# Side-chain changes in a minibinder directed at WalR

The target was the bacterial transcriptional regulatory protein WalR.

Target sequence: MTKKEIALLKLLIERRNEVVSREQILETVWGYDIYPSTRTVDNFILAFRKYFEVDPKIPQYFFSVRGVGYKFVCK

Starting binder: QKKKKKKKKKKETEEEERLEKKKKRKSLYENIRILFRIFQEFLSSSSNEEDKKEFEEVFKKMYRNAQRKIRRLAEEEEEEEEEEKKKKQ

Computed backbone of the complex, before any changes:
């Protein structure tokens, strides 16, 4: 797991049960000046699901909120 | 010579696949340890008992699931090794 992946994972867990927009993720993890496309964020979430979900196709922890961002659900 | 080269190439490809599966299992184990360390950091810094309880419940579930995945990969490696031995007999 890369430094950026770890930073995103920490952000989602810190703001658990809250939707974090793709833009907020980019700004927080990469900073305001230089950041990749939102596709990089999407790929990180896919990796988290591959690592940590029982079935990556049916996430129980790493949810997408269509058009907004992602949420780590802690219930 | 052609048969030997083809057999050697096939054996090398199978070896590469086994090494890649071992790397995936090791990577999965490392990533799960990182997740659980992050959880422990939040547990130790949190003063909210309800928040701690939620983290502990999720931690237990994800930890148990992760151990099953690691065990499943190890069992697949053992089954492949046993099949390999039978083919050599």
């Amino acid at each position: 797991m890369t430094k950026k992946e770890i930073a995103l994972l920490k952000l989602l867990i810190e703001r658990r049960n809250e939707v974090v927009s793709r833009e907020q993720i980019l700004e927080t993890v990469w900073g305001y000046d230089i950041y990749p496309s939102t596709r990089t964020v999407d790929n990180f979430i896919l990796a988290f699901r591959k690592y940590f979900e029982v079935d990556p196709k049916i996430p129980q922890y790493f949810f997408s909120v269509r058009g907004v961002g992602y949420k780590f659900v802690c219930k | 010579q052609k048969k030997k080269k083809k057999k050697k190439k096939k054996k090398e490809t199978e070896e590469e696949e086994r090494l890649e599966k071992k790397k995936k299992r090791k990577s999965l184990y490392e990533n799960i340890r990182i997740l659980f360390r992050i959880f422990q950091e939040f547990l130790s810094s949190s003063s909210n008992e309800e928040d701690k309880k939620e983290f502990e419940e999720v931690f237990k579930k994800m930890y148990r699931n992760a151990q099953r995945k690691i065990r499943r990969l190890a069992e697949e490696e053992e089954e492949e090794e046993e099949e390999e031995k039978k083919k050599k007999q």

All structures and effects on binding were predicted computationally, not measured.

## 1. K24L, M62L and K69N

Binder K24 had no stable partner, M62 lay against target F52, Y61 and F72, and K69 hydrogen-bonded to the backbone of target K50 and E53. The mutant was expected to make no real difference, so the starting design remained the current lead. L24 reached target Y51 and N69 added a bond to its backbone, but L62 lost target F52; gains and losses may have cancelled.

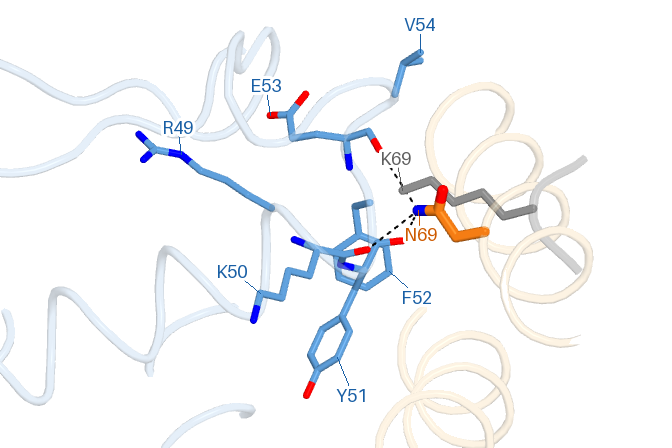
K69N beside target K50, Y51 and E53, with the old side chain gray, the new one orange and target residues blue. Each close-up shows one of several predicted models, with close polar atoms joined by dashes; the description keeps to bonds found in a majority of the models.

## 2. N31E and L35D

Binder N31 hydrogen-bonded to the target M1 backbone and touched target M1, Y51 and F52, while L35 also met target F52. These changes were expected to hurt severely. No reliable complex emerged, plausibly because carboxylates are costly to bury against aromatic rings.

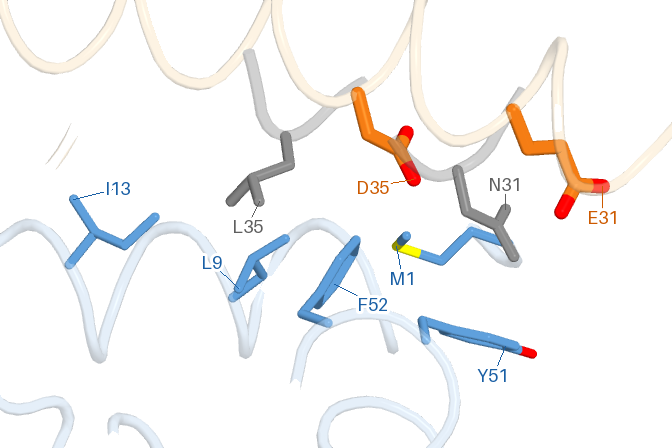
N31E and L35D overlaid on the earlier pose, near target M1, Y51 and F52.

## 3. L35F, F39W and N65L

Binder L35 rested on target F52, F39 contacted target I13 and F72, and N65 bonded to the target F52 backbone and touched target V54. Together, the changes were expected to hurt, and the binder's placement became uncertain. Larger rings may have crowded the interface, and leucine could not supply asparagine's side-chain hydrogen bond.

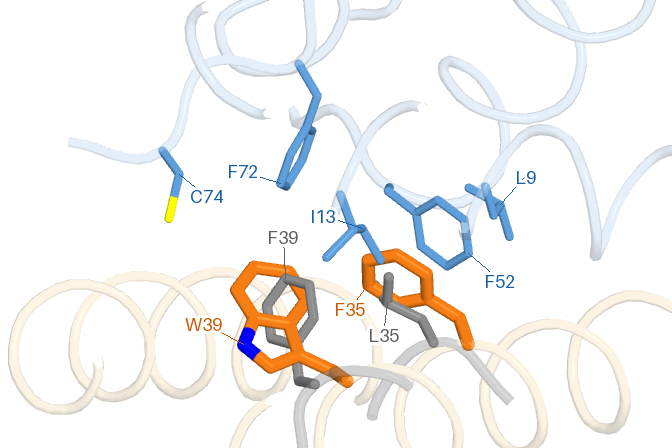
L35F and F39W with target I13, F52 and F72.

## 4. K52R and K69N

Binder K52 lacked a lasting target contact, whereas K69 bonded to the backbone of target K50 and E53. Little effect was expected. R52 stayed unengaged, and N69 bonded to the backbone of target K50 and Y51, suggesting that a shorter polar side chain could serve here.

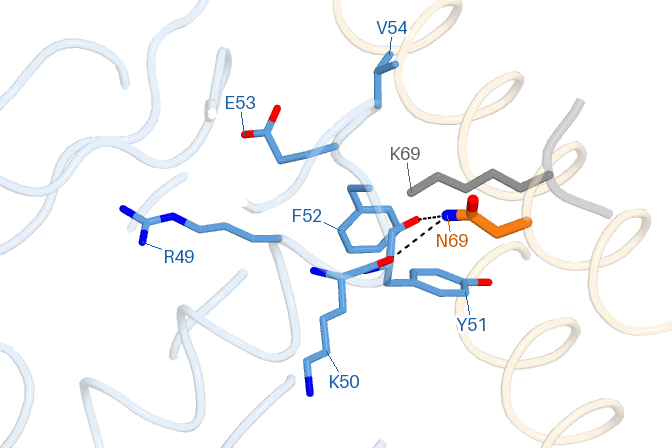
K69N alongside target R49 through V54.

## 5. I38Q and E54F

Binder I38 sat against target L9 and K10, and E54 only grazed target C74. This pair was expected to hurt. No dependable binding arrangement was found; a polar amide may have suited target L9 poorly, although the new ring could also have been responsible.

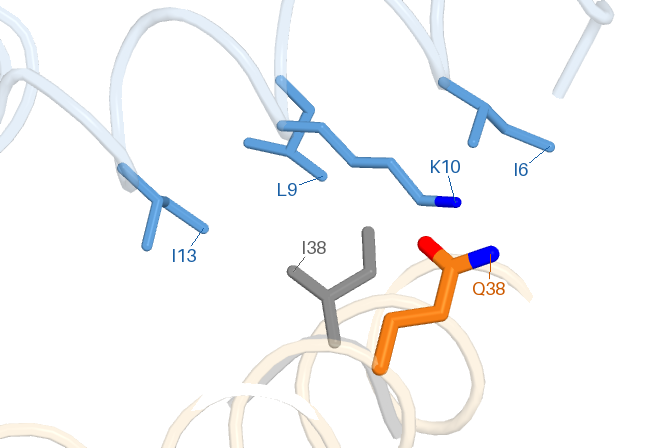
I38Q superimposed on the earlier pose, with target I6, L9, K10 and I13.

## 6. N31G and K69N

Binder N31 contacted target M1, Y51 and F52, and K69 bonded to the backbone of target K50 and E53. The mutant was expected neither to help nor to hurt. G31 merely brushed target M1, whose backbone now bonded to binder S27, while N69 bonded to the backbone of target K50 and Y51. The asparagine at binder position 31 thus appeared dispensable.

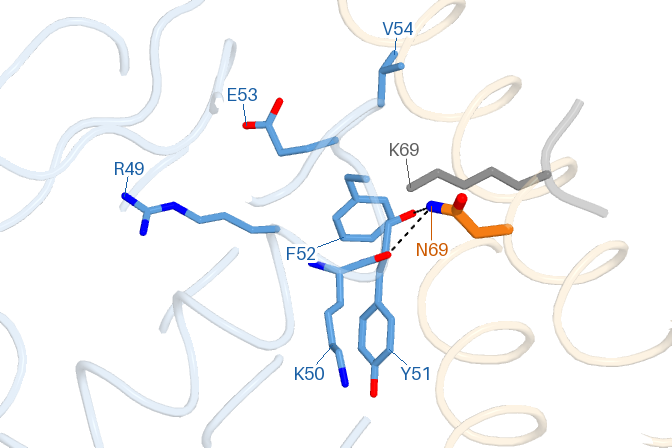
K69N near target K50, Y51 and E53.

## 7. V58T and M62L

Binder V58 touched target Y61 and C74, beside the contacts of M62 with target F52, Y61 and F72. Binding was expected to stay about the same. Both replacements kept those partners and T58 also reached target F72, probably because each was close in size to the original.

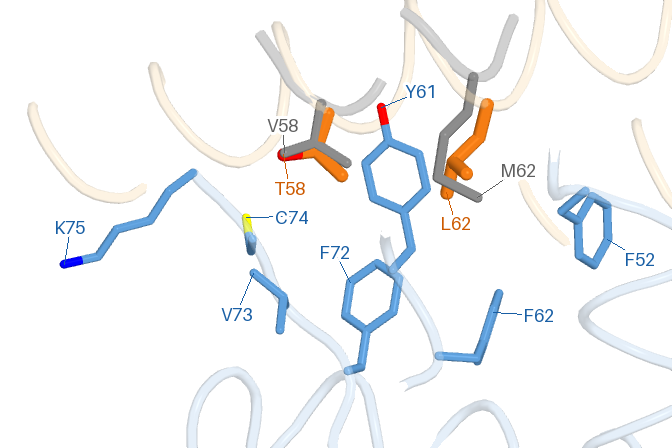
V58T and M62L facing target F52, Y61, F72 and C74.

## 8. K6D, K24L and F55A

Binder K6 and K24 had no consistent partners, while F55 lay across target I13, R16 and C74. The combination was expected to help, and it became the current lead. D6 remained free, L24 met target K50, and A55 kept only a faint contact with target C74. Binder F42 gained target R16 and M62 gained target F62. Removing the ring may have let neighboring side chains settle, but no single change could be credited.

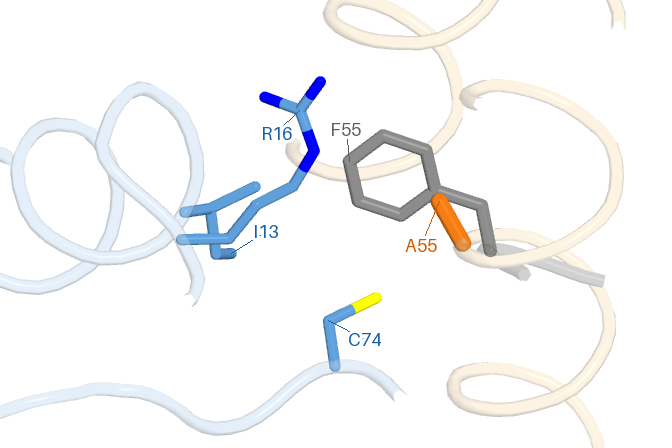
F55A with target I13, R16 and C74.

## 9. N31V and K69F

In the current lead, N31 touched target M1, Y51 and F52, and K69 bonded to the backbone of target K50 and E53. The changes were expected to hurt greatly, leaving no trustworthy complex. Branched valine may have fitted poorly, and the phenylalanine side chain could not donate a hydrogen bond.

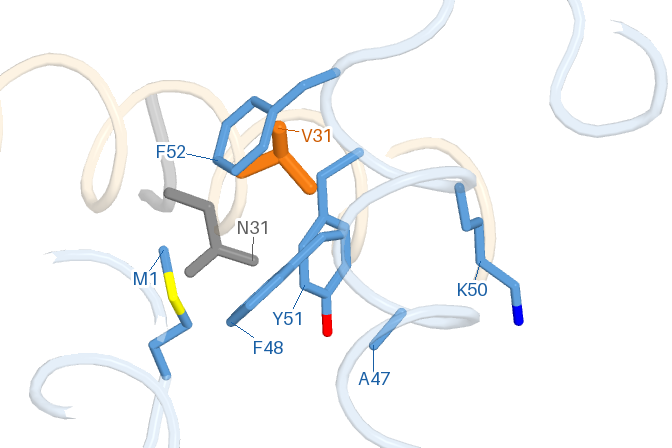
N31V placed on the earlier pose, near target M1, Y51 and F52.

## 10. L28D, E41G and K61E

Binder L28 leaned on target Y51, E41 formed a salt bridge with target K10, and K61 skimmed target Y61. This mutant was expected to hurt badly. Its position on the target was unresolved, possibly because it put a charge against a ring, removed a salt bridge and introduced helix-weakening glycine.

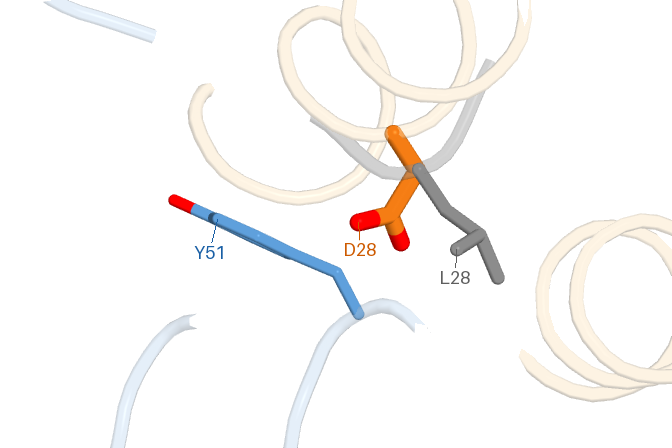
L28D next to target Y51.

## 11. F42E and E54I

Binder F42 contacted target I13 and R16, and E54 lay at the fringe of target C74. These changes were expected to help and were adopted into the current lead. E42 kept both partners and formed a salt bridge with target R16, despite approaching the like-charged target E14. I54 settled against target C74 and K75. Charge pairing and added nonpolar contact could each have contributed.

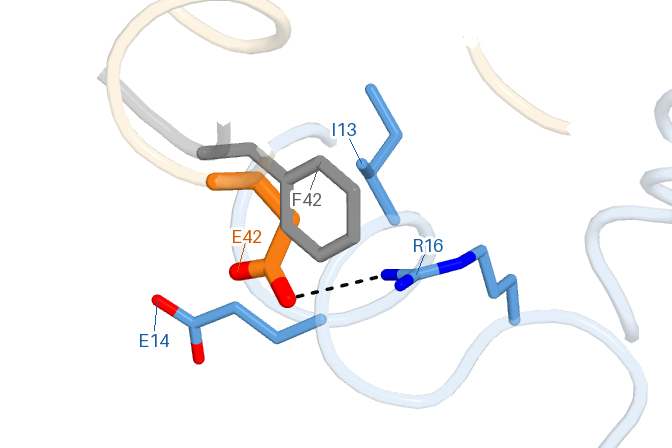
F42E among target I13, E14 and R16.

## 12. N31A and I34V

Binder N31 now lay against target M1, Y51 and F52, and I34 against target M1 and I6. Shortening both was expected to help, making this mutant the current lead. A31 retained both target rings, V34 kept its partners, and binder E30 bonded to the target M1 backbone. Smaller side chains may have allowed a closer fit, with alanine also favoring the helix.

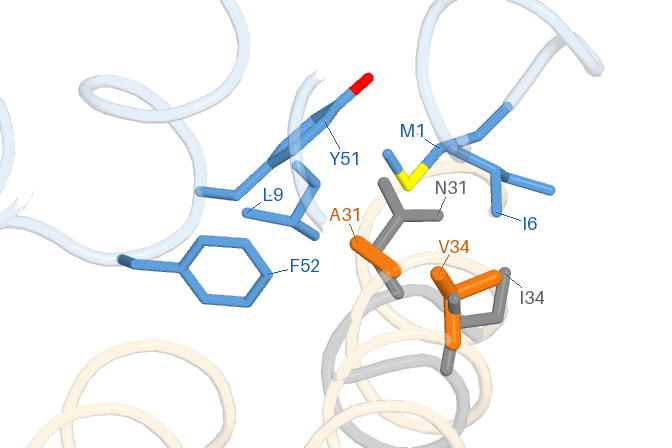
N31A and I34V with target M1, I6, Y51 and F52.

## 13. V58T and A66G

Binder V58 touched target Y61 and C74, and A66 touched target F52. The pair was expected to hurt. T58 preserved its contacts, but G66 had no stable partner. Since V58T had been tolerated in mutant 7, losing alanine's methyl group and helix preference was the likelier cause.

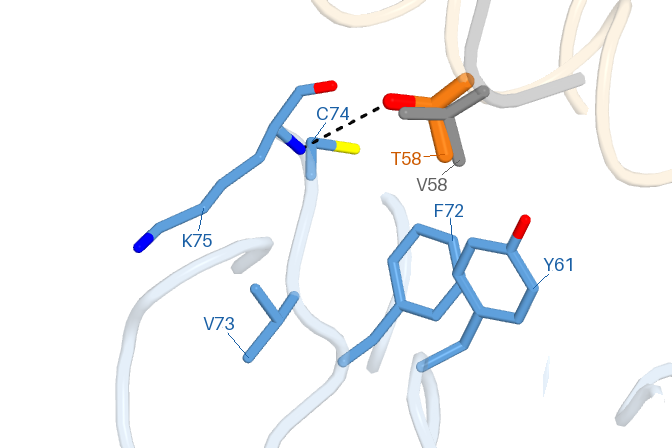
V58T beside target Y61 and C74.

## 14. S27D and V58T

Binder S27 adjoined target Y51, while V58 met target Y61 and C74. No appreciable effect was expected. Both replacements held the same partners, consistent with threonine mimicking valine's shape and further implicating A66G in the previous mutant.

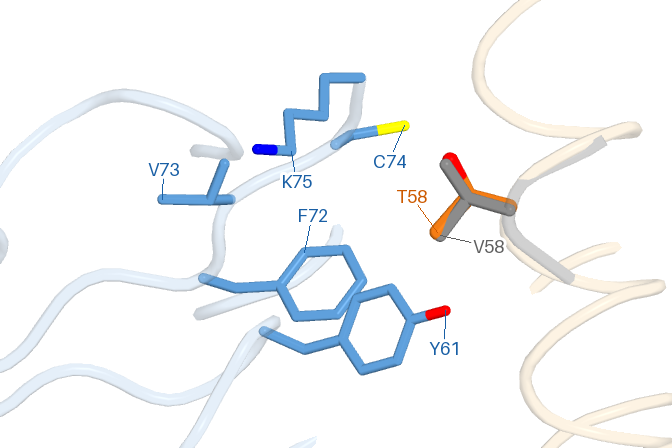
V58T with target Y61, F72 and C74.

## 15. S27K and I38L

Binder S27 touched target Y51, and I38 contacted target L9, K10 and I13. The changes were expected to be roughly neutral. K27 stayed on target Y51 and L38 additionally reached target I6, but binder E41 lost its salt bridge to target K10, perhaps offsetting that gain.

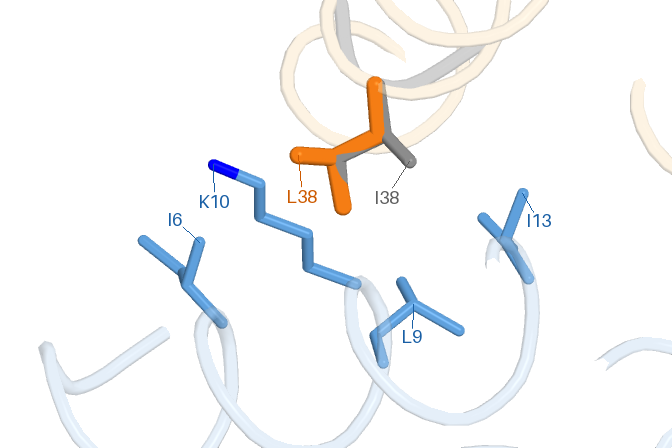
I38L against target I6, L9, K10 and I13.

## 16. L24Y and K69S

Binder L24 rested on target K50, while K69 touched target Y51 and bonded to the target E53 backbone. This mutant was expected to hurt. Y24 bonded to the target K50 backbone and met target Y51, but S69 had no persistent partner and binder A66 lost target F52. Serine was possibly too short to reach the backbone that lysine and asparagine had engaged.

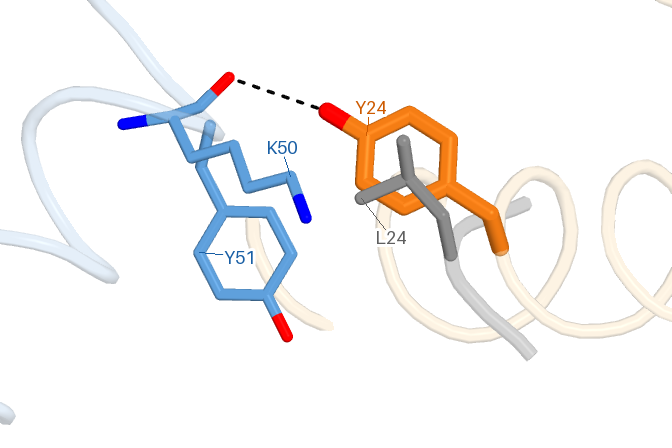
L24Y with target K50 and Y51.

## 17. L24F, L35H and E42D

Binder L24 contacted target K50, L35 contacted target F52, and E42 paired with target R16 close to target E14. The changes were expected to hurt substantially, and no credible complex was obtained. Histidine may have been too polar for leucine's site, or aspartate too short for the salt bridge; a role for L24F could not be excluded.

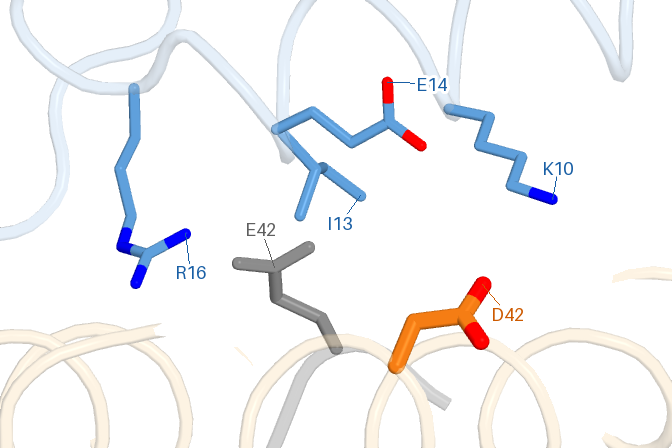
E42D mapped onto the earlier pose, near target I13, E14 and R16.

## The final design and the preferences of WalR

Mutant 12 was the best overall, carrying K6D, K24L, N31A, I34V, F42E, E54I and F55A. It was predicted to bind far better than the starting design, with a confidently modelled interface.

Final binder: QKKKKDKKKKKETEEEERLEKKKLRKSLYEAIRVLFRIFQEELSSSSNEEDKKIAEEVFKKMYRNAQRKIRRLAEEEEEEEEEEKKKKQ

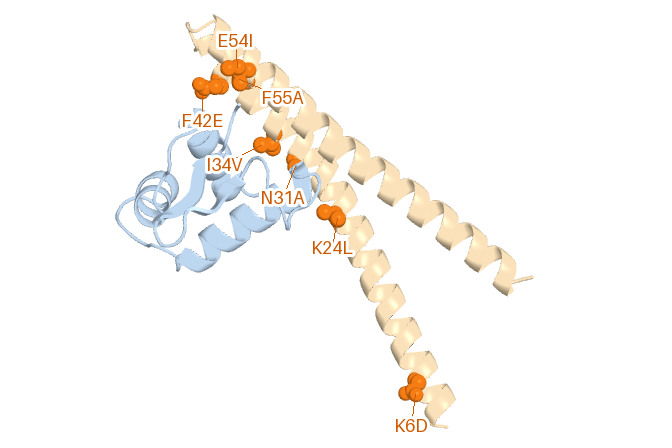
The final complex, with the target pale blue, the binder pale orange and side chains that differ from the start shown as orange spheres.

Because changes came in groups, preferences at individual positions remained inferences. The predictions favored a nonpolar core built from both binder helices. On the first, L28, a small A31 and L35 covered target Y51 and F52, while V34, isoleucine or leucine at 38, and F39 met target M1, I6, L9, I13 and F72. On the second, I54, valine or threonine at 58, M62 and A66 covered target F52, Y61, F62, F72, C74 and K75. No large side chain was needed at binder position 55.

Around this core, the predictions favored binder acids facing target bases: E41 opposite K10, and E42 and D51 opposite R16. Binder E30, N65 and K69 hydrogen-bonded to the target backbone, with asparagine tolerated at 69, and binder position 27 accepted either charge.

The features to avoid, each seen only alongside other changes, were acids at binder positions 28, 31 or 35, valine at 31, rings at 35, tryptophan at 39, glutamine at 38, glycine at 41 or 66, and side chains at 65 or 69 unable to bond to the target backbone.